# Reading an antibody interface on a ribbon-helix-helix protein

The surface this antibody covers is mostly helical, with nonpolar side chains lying among charged ones and a short polar stretch running from a helix into a loop. It belongs to a ribbon-helix-helix domain-containing protein from Alphaproteobacteria.

Target sequence: MSLIKRSFSLSGHRTSVALEPEFWTMLTNIASGQSQTLAQLIAMVDASRNPDRPLASALRVLALEAALRMAGIKQAEQS

The binder is an antibody Fv, made of heavy-chain (HC) and light-chain (LC) variable domains.

Starting design: VH: EVTLKESGPALVKPTQTLTLTCTFSGFSLNKIGLSLGWIRQPPGKALEWLANIFSNDEKSYNPSLKNRLTISKDTSKNQVVLTMTNMDPVDTATYYCARLEFFELDVWGQGTMVTVSS VL: DIQMTQSPSSLSASVGDRVTITCLASEDINNLLAWYQQKPGKAPKLLIYAASNLASGVPSRFSGSGSGTDYTLTISSLQPEDFATYYCQQSGGRALTFGGGTKVEIK

Here is the predicted structure of the unmutated complex.
């Protein structure tokens, strides 16, 4: 369960993100399902996150939300 | 209630540019994992995905049509706009706006039929 | 692009029949498969997501199964309102792609 580090160009800055392999797998699936590259997904999460929330944390939570949906565990729908 | 409604011309001449508008309500396009997109269906044929747009203005396009498509949004009007250049009679189809939630299209508009003919 | 091969393209069945529709993906799609029902003149309606989960309000006679490249939609006891065209859709690849459709007709 070691962290895997990947580097991305985000808003003109190189940023390294280290996540466990299971999270990289899920983030890759999310990107594919949205017809995006992994880099595009990472950039989108970075741009939309609360600045007080670390990028790695935002990515792990996104991966968790997707996994819960795949398991049929549905949160209340927005209206 | 979440709703999507397509609007645009019913008839387009070959070589013209098609512009379609999707007006949405009942949700905000403000979450990762949500996007709005366009799917078309020629009469009696299968569904074909065209494009999606995300809350941060990132865009995804069907690779076979990428050079003909532009998708944009106006969040102040709750609208997503698709432009498709150089229309041809084979592009005759019903065009749907739909919401993608992670991996599936969970809400669809009623569709708008576009005929491309001289 | 991941190609989806859906079979059969059409079938005729009677009310009460068990109906099975198959989709084969050209590569592993990790259960990222949805099923839609479409009636004439109407937009598609989501039935099944993530291969096996029933969408809200969908009757329990519908079920989805499969993994990897092979996926199946089953209607355990066909009802009159189930005569429609069914589509699978994968989201495991970069482009969303749909199966060719299966038209279910009354016998």
């Amino acid at each position: 369960m070691s962290l895997i580090k990947r580097s991305f160009s985000l808003s003109g800055h190189r940023t390294s993100v280290a996540l466990e392999p299971e999270f990289w797998t899920m983030l890759t699936n999310i990107a594919s399902g949205q017809s995006q590259t992994l880099a595009q997904l990472i950039a989108m999460v970075d741009a939309s996150r609360n600045p007080d929330r670390p990028l790695a944390s935002a990515l792990r939570v996104l991966a968790l939300e997707a996994a819960l949906r795949m398991a049929g565990i549905k949160q209340a729908e927005q209206s | 209630e979440v709703t999507l409604k397509e609007s645009g011309p019913a008839l387009v001449k070959p070589t013209q540019t098609l512009t379609l508008t999707c007006t949405f309500s009942g949700f905000s396009l403000n979450k990762i994992g949500l996007s709005l997109g366009w799917i078309r269906q020629p009469p009696g044929k299968a569904l074909e995905w065209l494009a999606n747009i995300f809350s941060n203005d990132e865009k995804s396009y069907n690779p076979s049509l990428k050079n003909r498509l532009t998708i944009s949004k106006d969040t102040s009007k709750n609208q997503v706009v698709l432009t498709m250049t150089n229309m041809d009679p084979v592009d005759t189809a019903t065009y749907y706006c739909a919401r993608l939630e992670f991996f599936e299209l969970d809400v669809w508009g009623q569709g708008t039929m576009v005929t491309v003919s001289s | 692009d991941i190609q989806m091969t859906q079979s059969p393209s059409s079938l005729s069945a009677s009310v009460g029949d068990r109906v099975t529709i198959t989709c084969l993906a050209s590569e592993d799609i990790n259960n990222l498969l949805a099923w839609y029902q479409q009636k004439p003149g109407k937009a598609p309606k989501l039935l099944i997501y993530a291969a096996s989960n029933l969408a809200s309000g969908v009757p329990s006679r519908f079920s989805g199964s499969g993994s990897g490249t092979d996926y199946t939609l089953t209607i355990s006891s066909l009802q009159p309102e189930d005569f429609a065209t069914y589509y699978c859709q994968q989201s495991g690849g970069r482009a969303l792609t749909f199966g060719g459709g299966t038209k279910v007709e009354i016998k």

Binder residues carry HC or LC, and all others belong to the target. Numbering runs sequentially along each chain rather than following an antibody scheme. All structures and outcomes here are computed predictions, plausible but untested by experiment.

## 1. HC F102P and HC E104R

Q: Which direction does predicted binding move with HC F102P and HC E104R?

A: Sharply downward, so the starting design stays. In CDR-H3, HC F102 rests against I30, L62, A66 and R69, while HC E104 forms a salt bridge with R69. The candidate has no reliable bound structure to inspect. Removing the aromatic ring, constraining the backbone and placing a positive charge near R69 could all contribute.

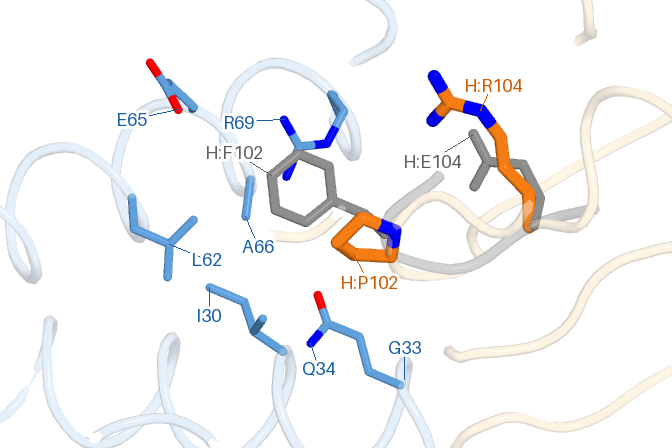
HC F102P and HC E104R near I30, L62, A66 and R69, with old side chains gray, new ones orange and target residues blue. The close-ups each come from a single predicted structure, whose polar contacts are dashed; the description keeps to bonds found in a majority of the models.

## 2. HC F54H and HC L100N

Q: Say we engineer in HC F54H and HC L100N. Gain, loss, or no real change in predicted binding?

A: Gain, and both substitutions carry forward into the best design so far. In CDR-H2, HC F54 lies against Q34, Q36 and M44; histidine gives up M44 but adds a hydrogen bond to the Q34 backbone. In CDR-H3, HC L100 simply touches Q34, whereas asparagine hydrogen-bonds to it and to the backbone of target G33.

HC S35 and the HC F102 backbone also gain bonds to Q34, though HC S60 loses one. An enclosed glutamine probably prefers partners for its amide to nonpolar neighbors, but neither substitution can be credited alone.

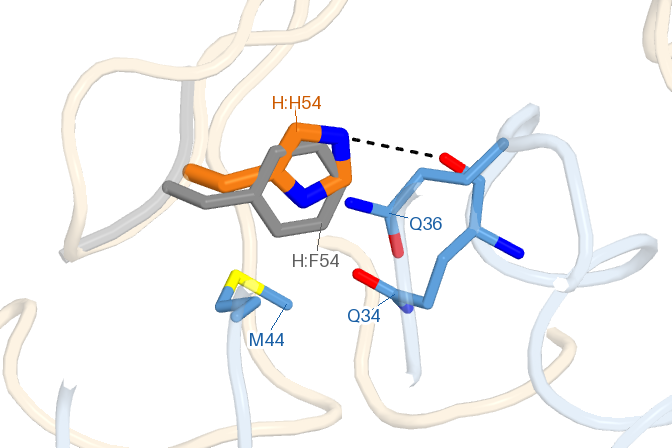
HC F54H beside target Q34, Q36 and M44.

## 3. HC S55G

Q: Would ordering HC S55G give me a better binder than I have now?

A: No, the prediction is an equivalent binder, and serine stays. This CDR-H2 residue only grazes M44, and glycine makes no lasting contact, so there seems little to lose.

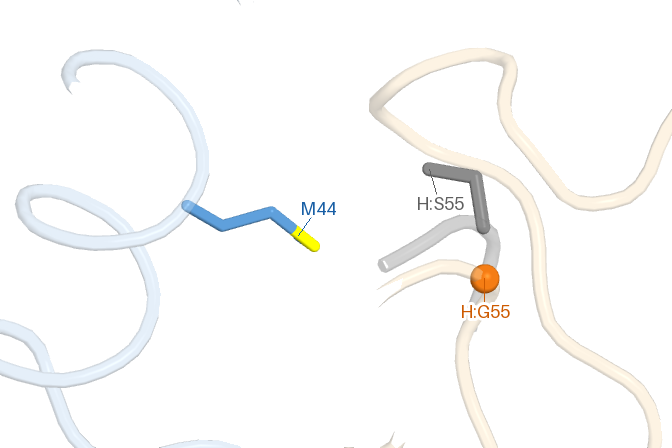
HC S55G near target M44.

## 4. HC K31H and HC I32Y

Q: With HC K31H and HC I32Y, is modelled binding increased, decreased, or unchanged?

A: Decreased, and the pair is dropped. In CDR-H1, HC K31 has no stable partner, while histidine hydrogen-bonds to E65 and touches Q78. Tyrosine meets the same M44, V45 and L62 patch as HC I32. The contacts do not explain the decline, although a bulkier, hydroxyl-bearing ring may fit that nonpolar patch less well.

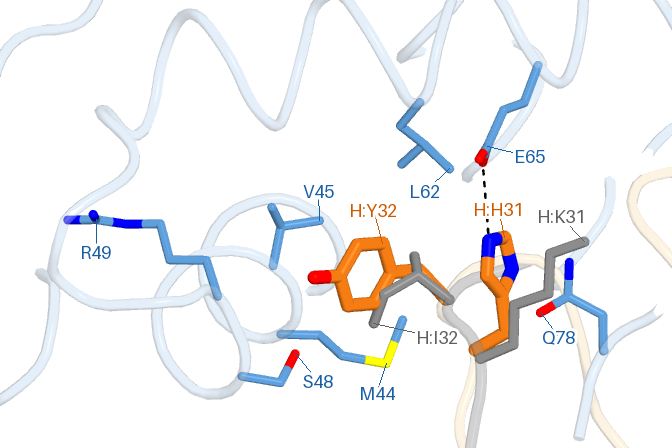
HC K31H and HC I32Y with target M44, V45, L62, E65 and Q78.

## 5. HC F103S and LC G92V

Q: Would you expect HC F103S and LC G92V to help this binder engage the target?

A: No, they are expected to hinder engagement, and neither is kept. HC F103 in CDR-H3 covers N29, I30, A66 and M70, while serine only brushes target G33. In CDR-L3, valine loses the backbone hydrogen bond that LC G92 makes to S32. Uncovering a largely hydrophobic patch is a likely cost, though either substitution could be responsible.

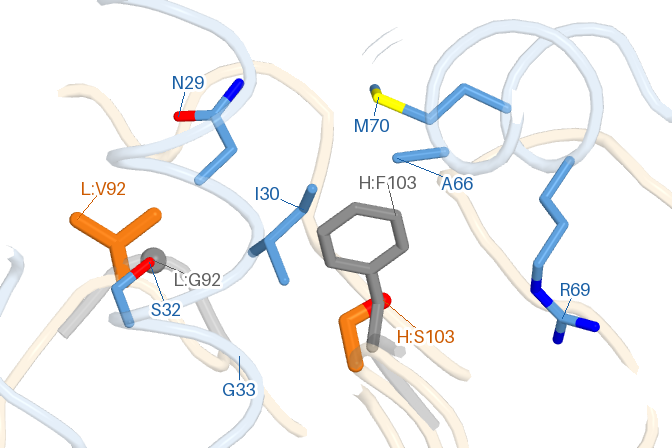
HC F103S and LC G92V with target N29, I30, S32, A66 and M70.

## 6. HC K31R and HC F103L

Q: Which way does computed binding move with HC K31R and HC F103L?

A: Downward, so the best design so far stands. Arginine gains a salt bridge to E77. Leucine keeps the phenylalanine's contacts with N29 and M70 but no longer reaches I30 or A66. This suggests that the patch needs reach as well as hydrophobicity, although the arginine's effect cannot be separated out.

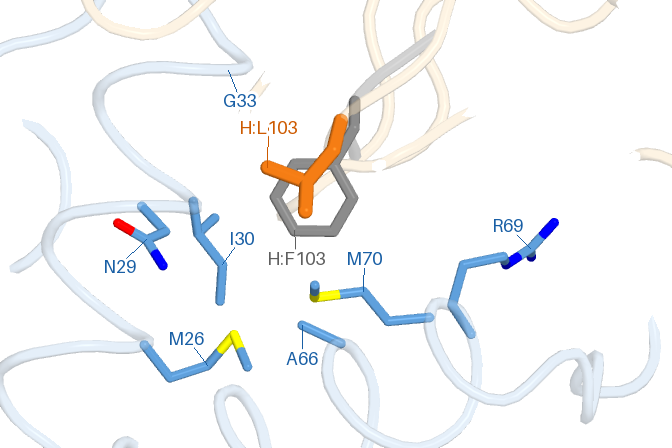
HC F103L with target N29, I30, A66 and M70.

## 7. HC S35D and HC N52Q

Q: Suppose we build in HC S35D and HC N52Q. Gain, loss, or no real change?

A: A large predicted loss, and both are discarded. HC S35 in CDR-H1 hydrogen-bonds to Q34, whereas aspartate hardly meets it, and the bond from HC N100 to Q34 also disappears. In CDR-H2, glutamine sits more firmly against target S35 than HC N52 does. A charged group unable to donate a hydrogen bond plausibly upsets the network around Q34.

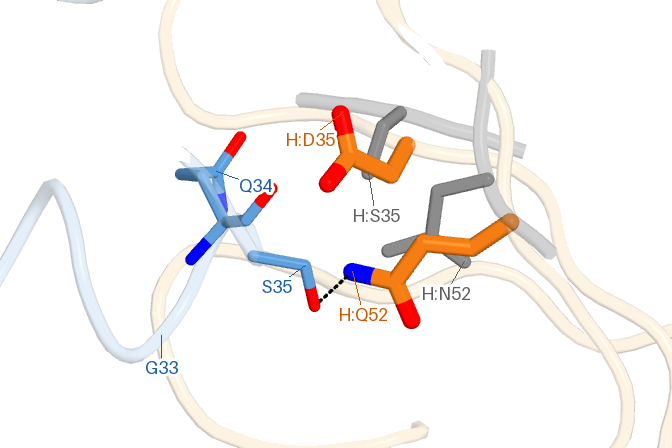
HC S35D and HC N52Q around target G33, Q34 and S35.

## 8. HC E104P

Q: Would ordering HC E104P get me a better binder?

A: No, a far worse one is predicted, so glutamate stays. Its salt bridge to R69 gives way to a glancing contact. Proline also removes a backbone NH and restricts the shape of CDR-H3, so the cost may reflect loop geometry as well as charge.

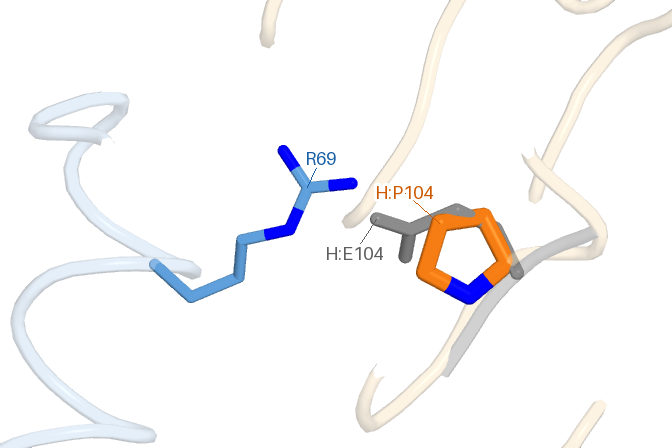
HC E104P beside target R69.

## 9. HC S28N

Q: How would you classify predicted binding after HC S28N: increased, decreased, or unchanged?

A: Essentially unchanged, and the substitution is not adopted. Neither serine nor asparagine holds a contact from this CDR-H1 position, which probably explains why swapping these small polar residues matters little.

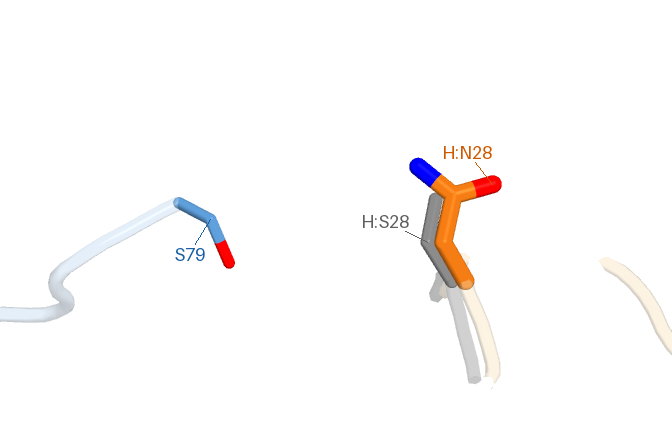
HC S28N with target S79.

## 10. HC F103H and HC E104Q

Q: Should HC F103H and HC E104Q help the binder engage?

A: No, they are predicted to hinder it severely, and both are dropped. Histidine puts a more polar ring where phenylalanine meets N29, I30, A66 and M70, and glutamine removes the charge paired with R69. Similar shapes may not compensate for altered chemistry, but this candidate yields no dependable complex in which to check.

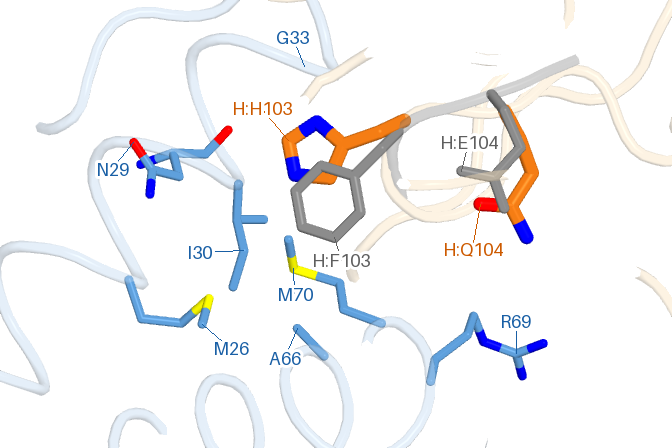
HC F103H and HC E104Q with target I30, A66, R69 and M70.

## 11. LC N53D

Q: In which direction does LC N53D move modelled binding?

A: Downward, so asparagine remains. From CDR-L2, LC N53 hydrogen-bonds to the M70 backbone and leans on G72; aspartate keeps neither contact. The likely reason is that an amide can donate a hydrogen bond to a backbone carbonyl, while a carboxylate cannot. A new salt bridge from HC D106 to R69 apparently fails to compensate.

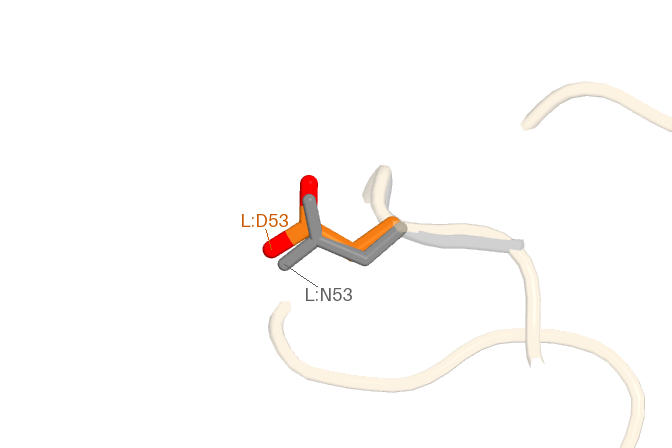
LC N53D, with the old binder overlaid on the new pose and no target residue close enough to draw.

## 12. HC F103E and LC G93A

Q: Say we introduce HC F103E and LC G93A. Gain, loss, or no real change?

A: A large loss in predicted binding, and neither is kept. Glutamate replaces the ring covering I30, A66 and M70, where burying a charge should be costly. LC G93 in CDR-L3 only skims S32, though alanine could alter that loop. With no trustworthy placement of the candidate, both explanations remain inferences.

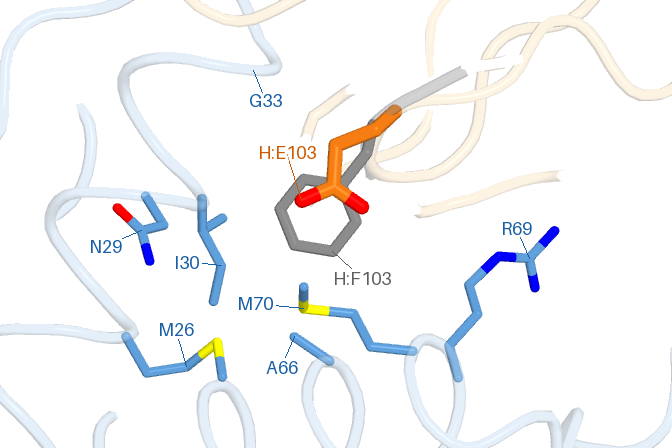
HC F103E with target N29, I30, A66 and M70.

## 13. HC H54Q

Q: If I order HC H54Q, do I get a better binder?

A: No, it is modelled as equivalent, and histidine stays. Glutamine preserves the bond to the Q34 backbone and the contact with Q36, adds another hydrogen bond to Q34 and reaches M44. Either polar side chain seems able to serve here.

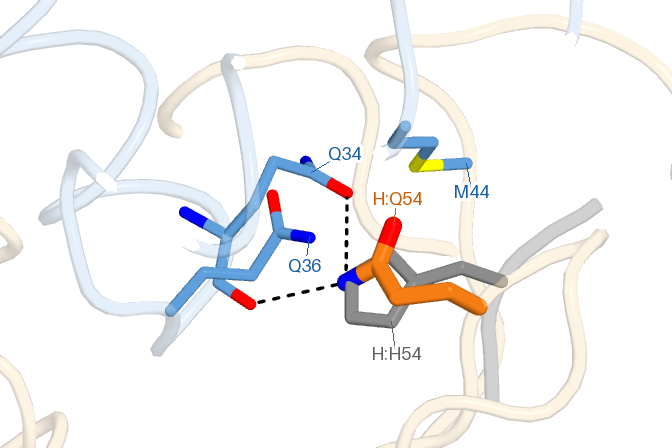
HC H54Q beside target Q34, Q36 and M44.

## 14. HC F102H and LC G92Q

Q: Do HC F102H and LC G92Q leave computed binding increased, decreased, or unchanged?

A: Decreased, so the pair is set aside. The HC position keeps its backbone bond to Q34, as does the LC position to S32. Histidine still meets R69 but loses I30, L62 and A66. That missing hydrophobic contact is the likeliest cause, though this candidate does not isolate it.

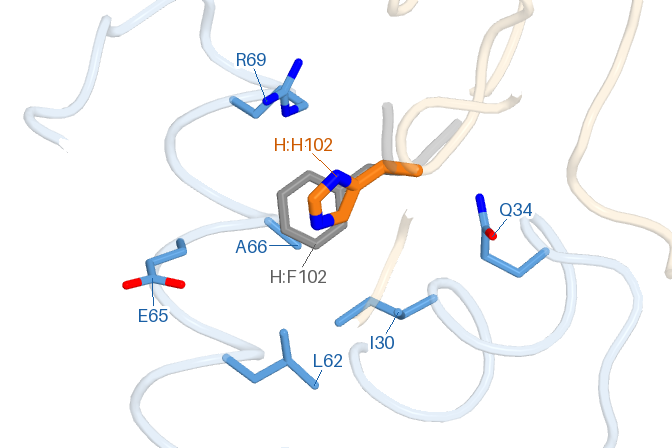
HC F102H with target I30, Q34, L62, A66 and R69.

## 15. HC S55V and HC E58L

Q: Would you expect HC S55V and HC E58L to help engagement?

A: No, predicted engagement seems unaffected, and neither carries forward. In CDR-H2, valine grazes M44 as serine does, and also S48. Leucine turns glutamate's faint contacts with Q36 and Q40 into closer ones and adds M44. The extra contact brings no evident benefit.

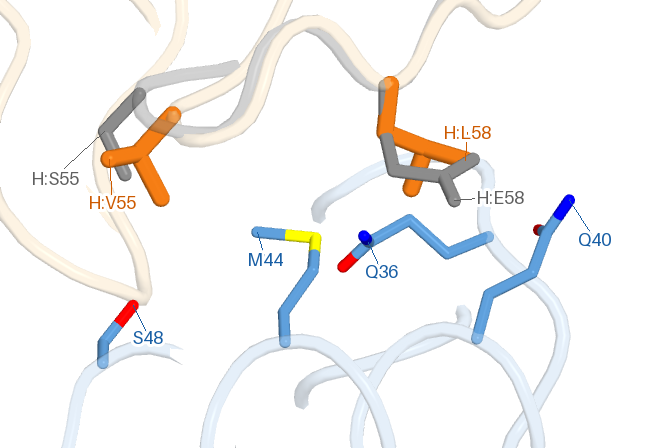
HC S55V and HC E58L near target Q36, Q40, M44 and S48.

## 16. LC A95P

Q: Which direction does predicted binding move with LC A95P?

A: Upward, making this candidate the best design so far. Neither alanine nor proline has a lasting target contact. However, neighboring LC R94 gains contact with S32 and trades its backbone bond to target S35 for a bond to the Q36 backbone. Proline may act indirectly, holding CDR-L3 in a shape that presents the arginine well.

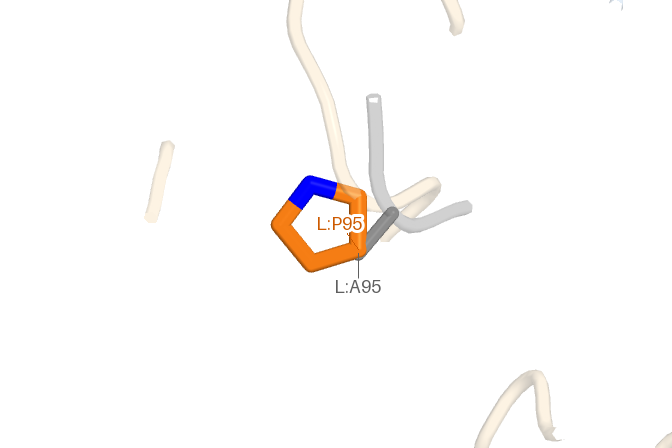
LC A95P, with no target residue near enough to draw.

## 17. HC S35M

Q: Say we engineer HC S35M into the binder. Gain, loss, or no real change?

A: A large computed loss, so serine stays. Methionine presses against Q34 in place of serine's hydrogen bond, and the backbones of HC G33 and HC F102 lose their bonds to Q34 too. As with aspartate, replacing the small hydroxyl side chain appears to disturb the surrounding network.

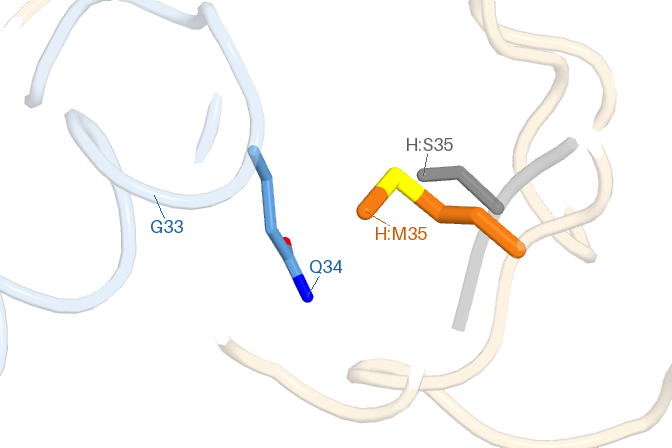
HC S35M beside target G33 and Q34.

## 18. LC Y49R

Q: Would ordering LC Y49R improve on the binder I have now?

A: No, an equivalent binder is predicted, and tyrosine stays. This framework residue lies against R69. Arginine keeps that contact and adds M70, but brings like charges together, and the HC E104 salt bridge is lost. New hydrogen bonds from HC N52 to the Q34 backbone and HC E58 to Q36 may compensate, or the bridge may be dispensable.

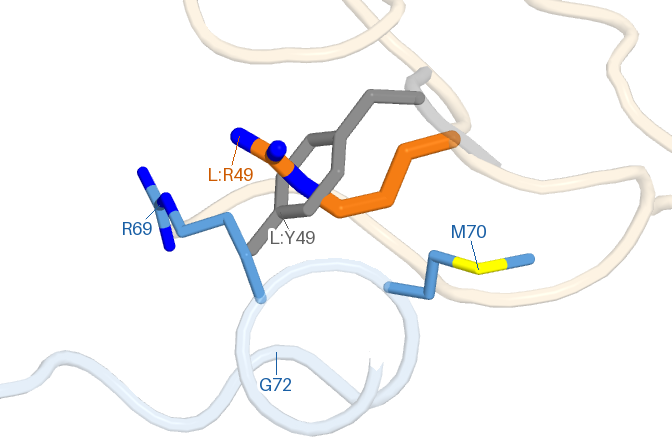
LC Y49R with target R69, M70 and G72.

## The final design and what the target wants

The best design overall is candidate 16, which carries HC F54H, HC L100N and LC A95P. It is predicted to bind far better than the start, with a confidently modelled interface.

Final design: VH: EVTLKESGPALVKPTQTLTLTCTFSGFSLNKIGLSLGWIRQPPGKALEWLANIHSNDEKSYNPSLKNRLTISKDTSKNQVVLTMTNMDPVDTATYYCARNEFFELDVWGQGTMVTVSS VL: DIQMTQSPSSLSASVGDRVTITCLASEDINNLLAWYQQKPGKAPKLLIYAASNLASGVPSRFSGSGSGTDYTLTISSLQPEDFATYYCQQSGGRPLTFGGGTKVEIK

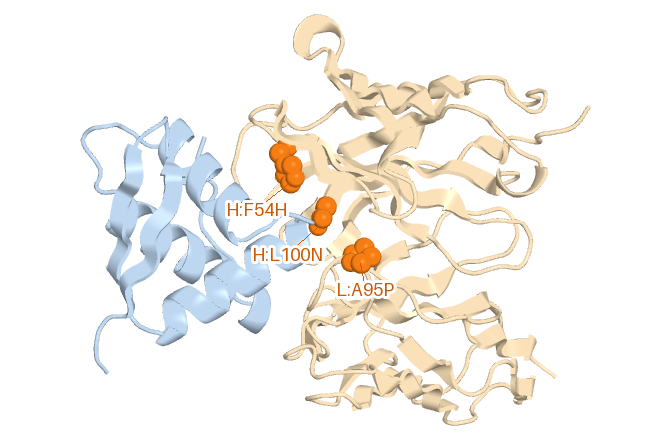
The whole final complex, with the target pale blue, the binder pale orange and side chains that differ from the start as orange spheres.

The predictions favor surrounding target Q34 with neutral hydrogen-bonding partners: a small serine at HC 35, asparagine at HC 100, and histidine or glutamine at HC 54. On the helical surface spanning I30, L62, A66 and M70, they favor phenylalanine at HC 102 and HC 103, with isoleucine at HC 32 against M44, V45 and L62. The evidence for these hydrophobic positions comes entirely from paired substitutions.

In the light chain, the predictions favor a hydrogen-bond donor at LC 53 for the M70 backbone, and proline at LC 95 beside LC R94. Glutamate remains the preferred residue at HC 104, opposite R69, although one candidate loses that salt bridge at no net cost.

The changes to avoid, on these predictions, are bulk or charge at HC 35, smaller or more polar replacements for the CDR-H3 phenylalanines, proline at HC 104 and aspartate at LC 53. Additional contacts alone do not reliably improve predicted binding, which seems to depend more on giving Q34 polar partners while keeping the hydrophobic helix faces covered.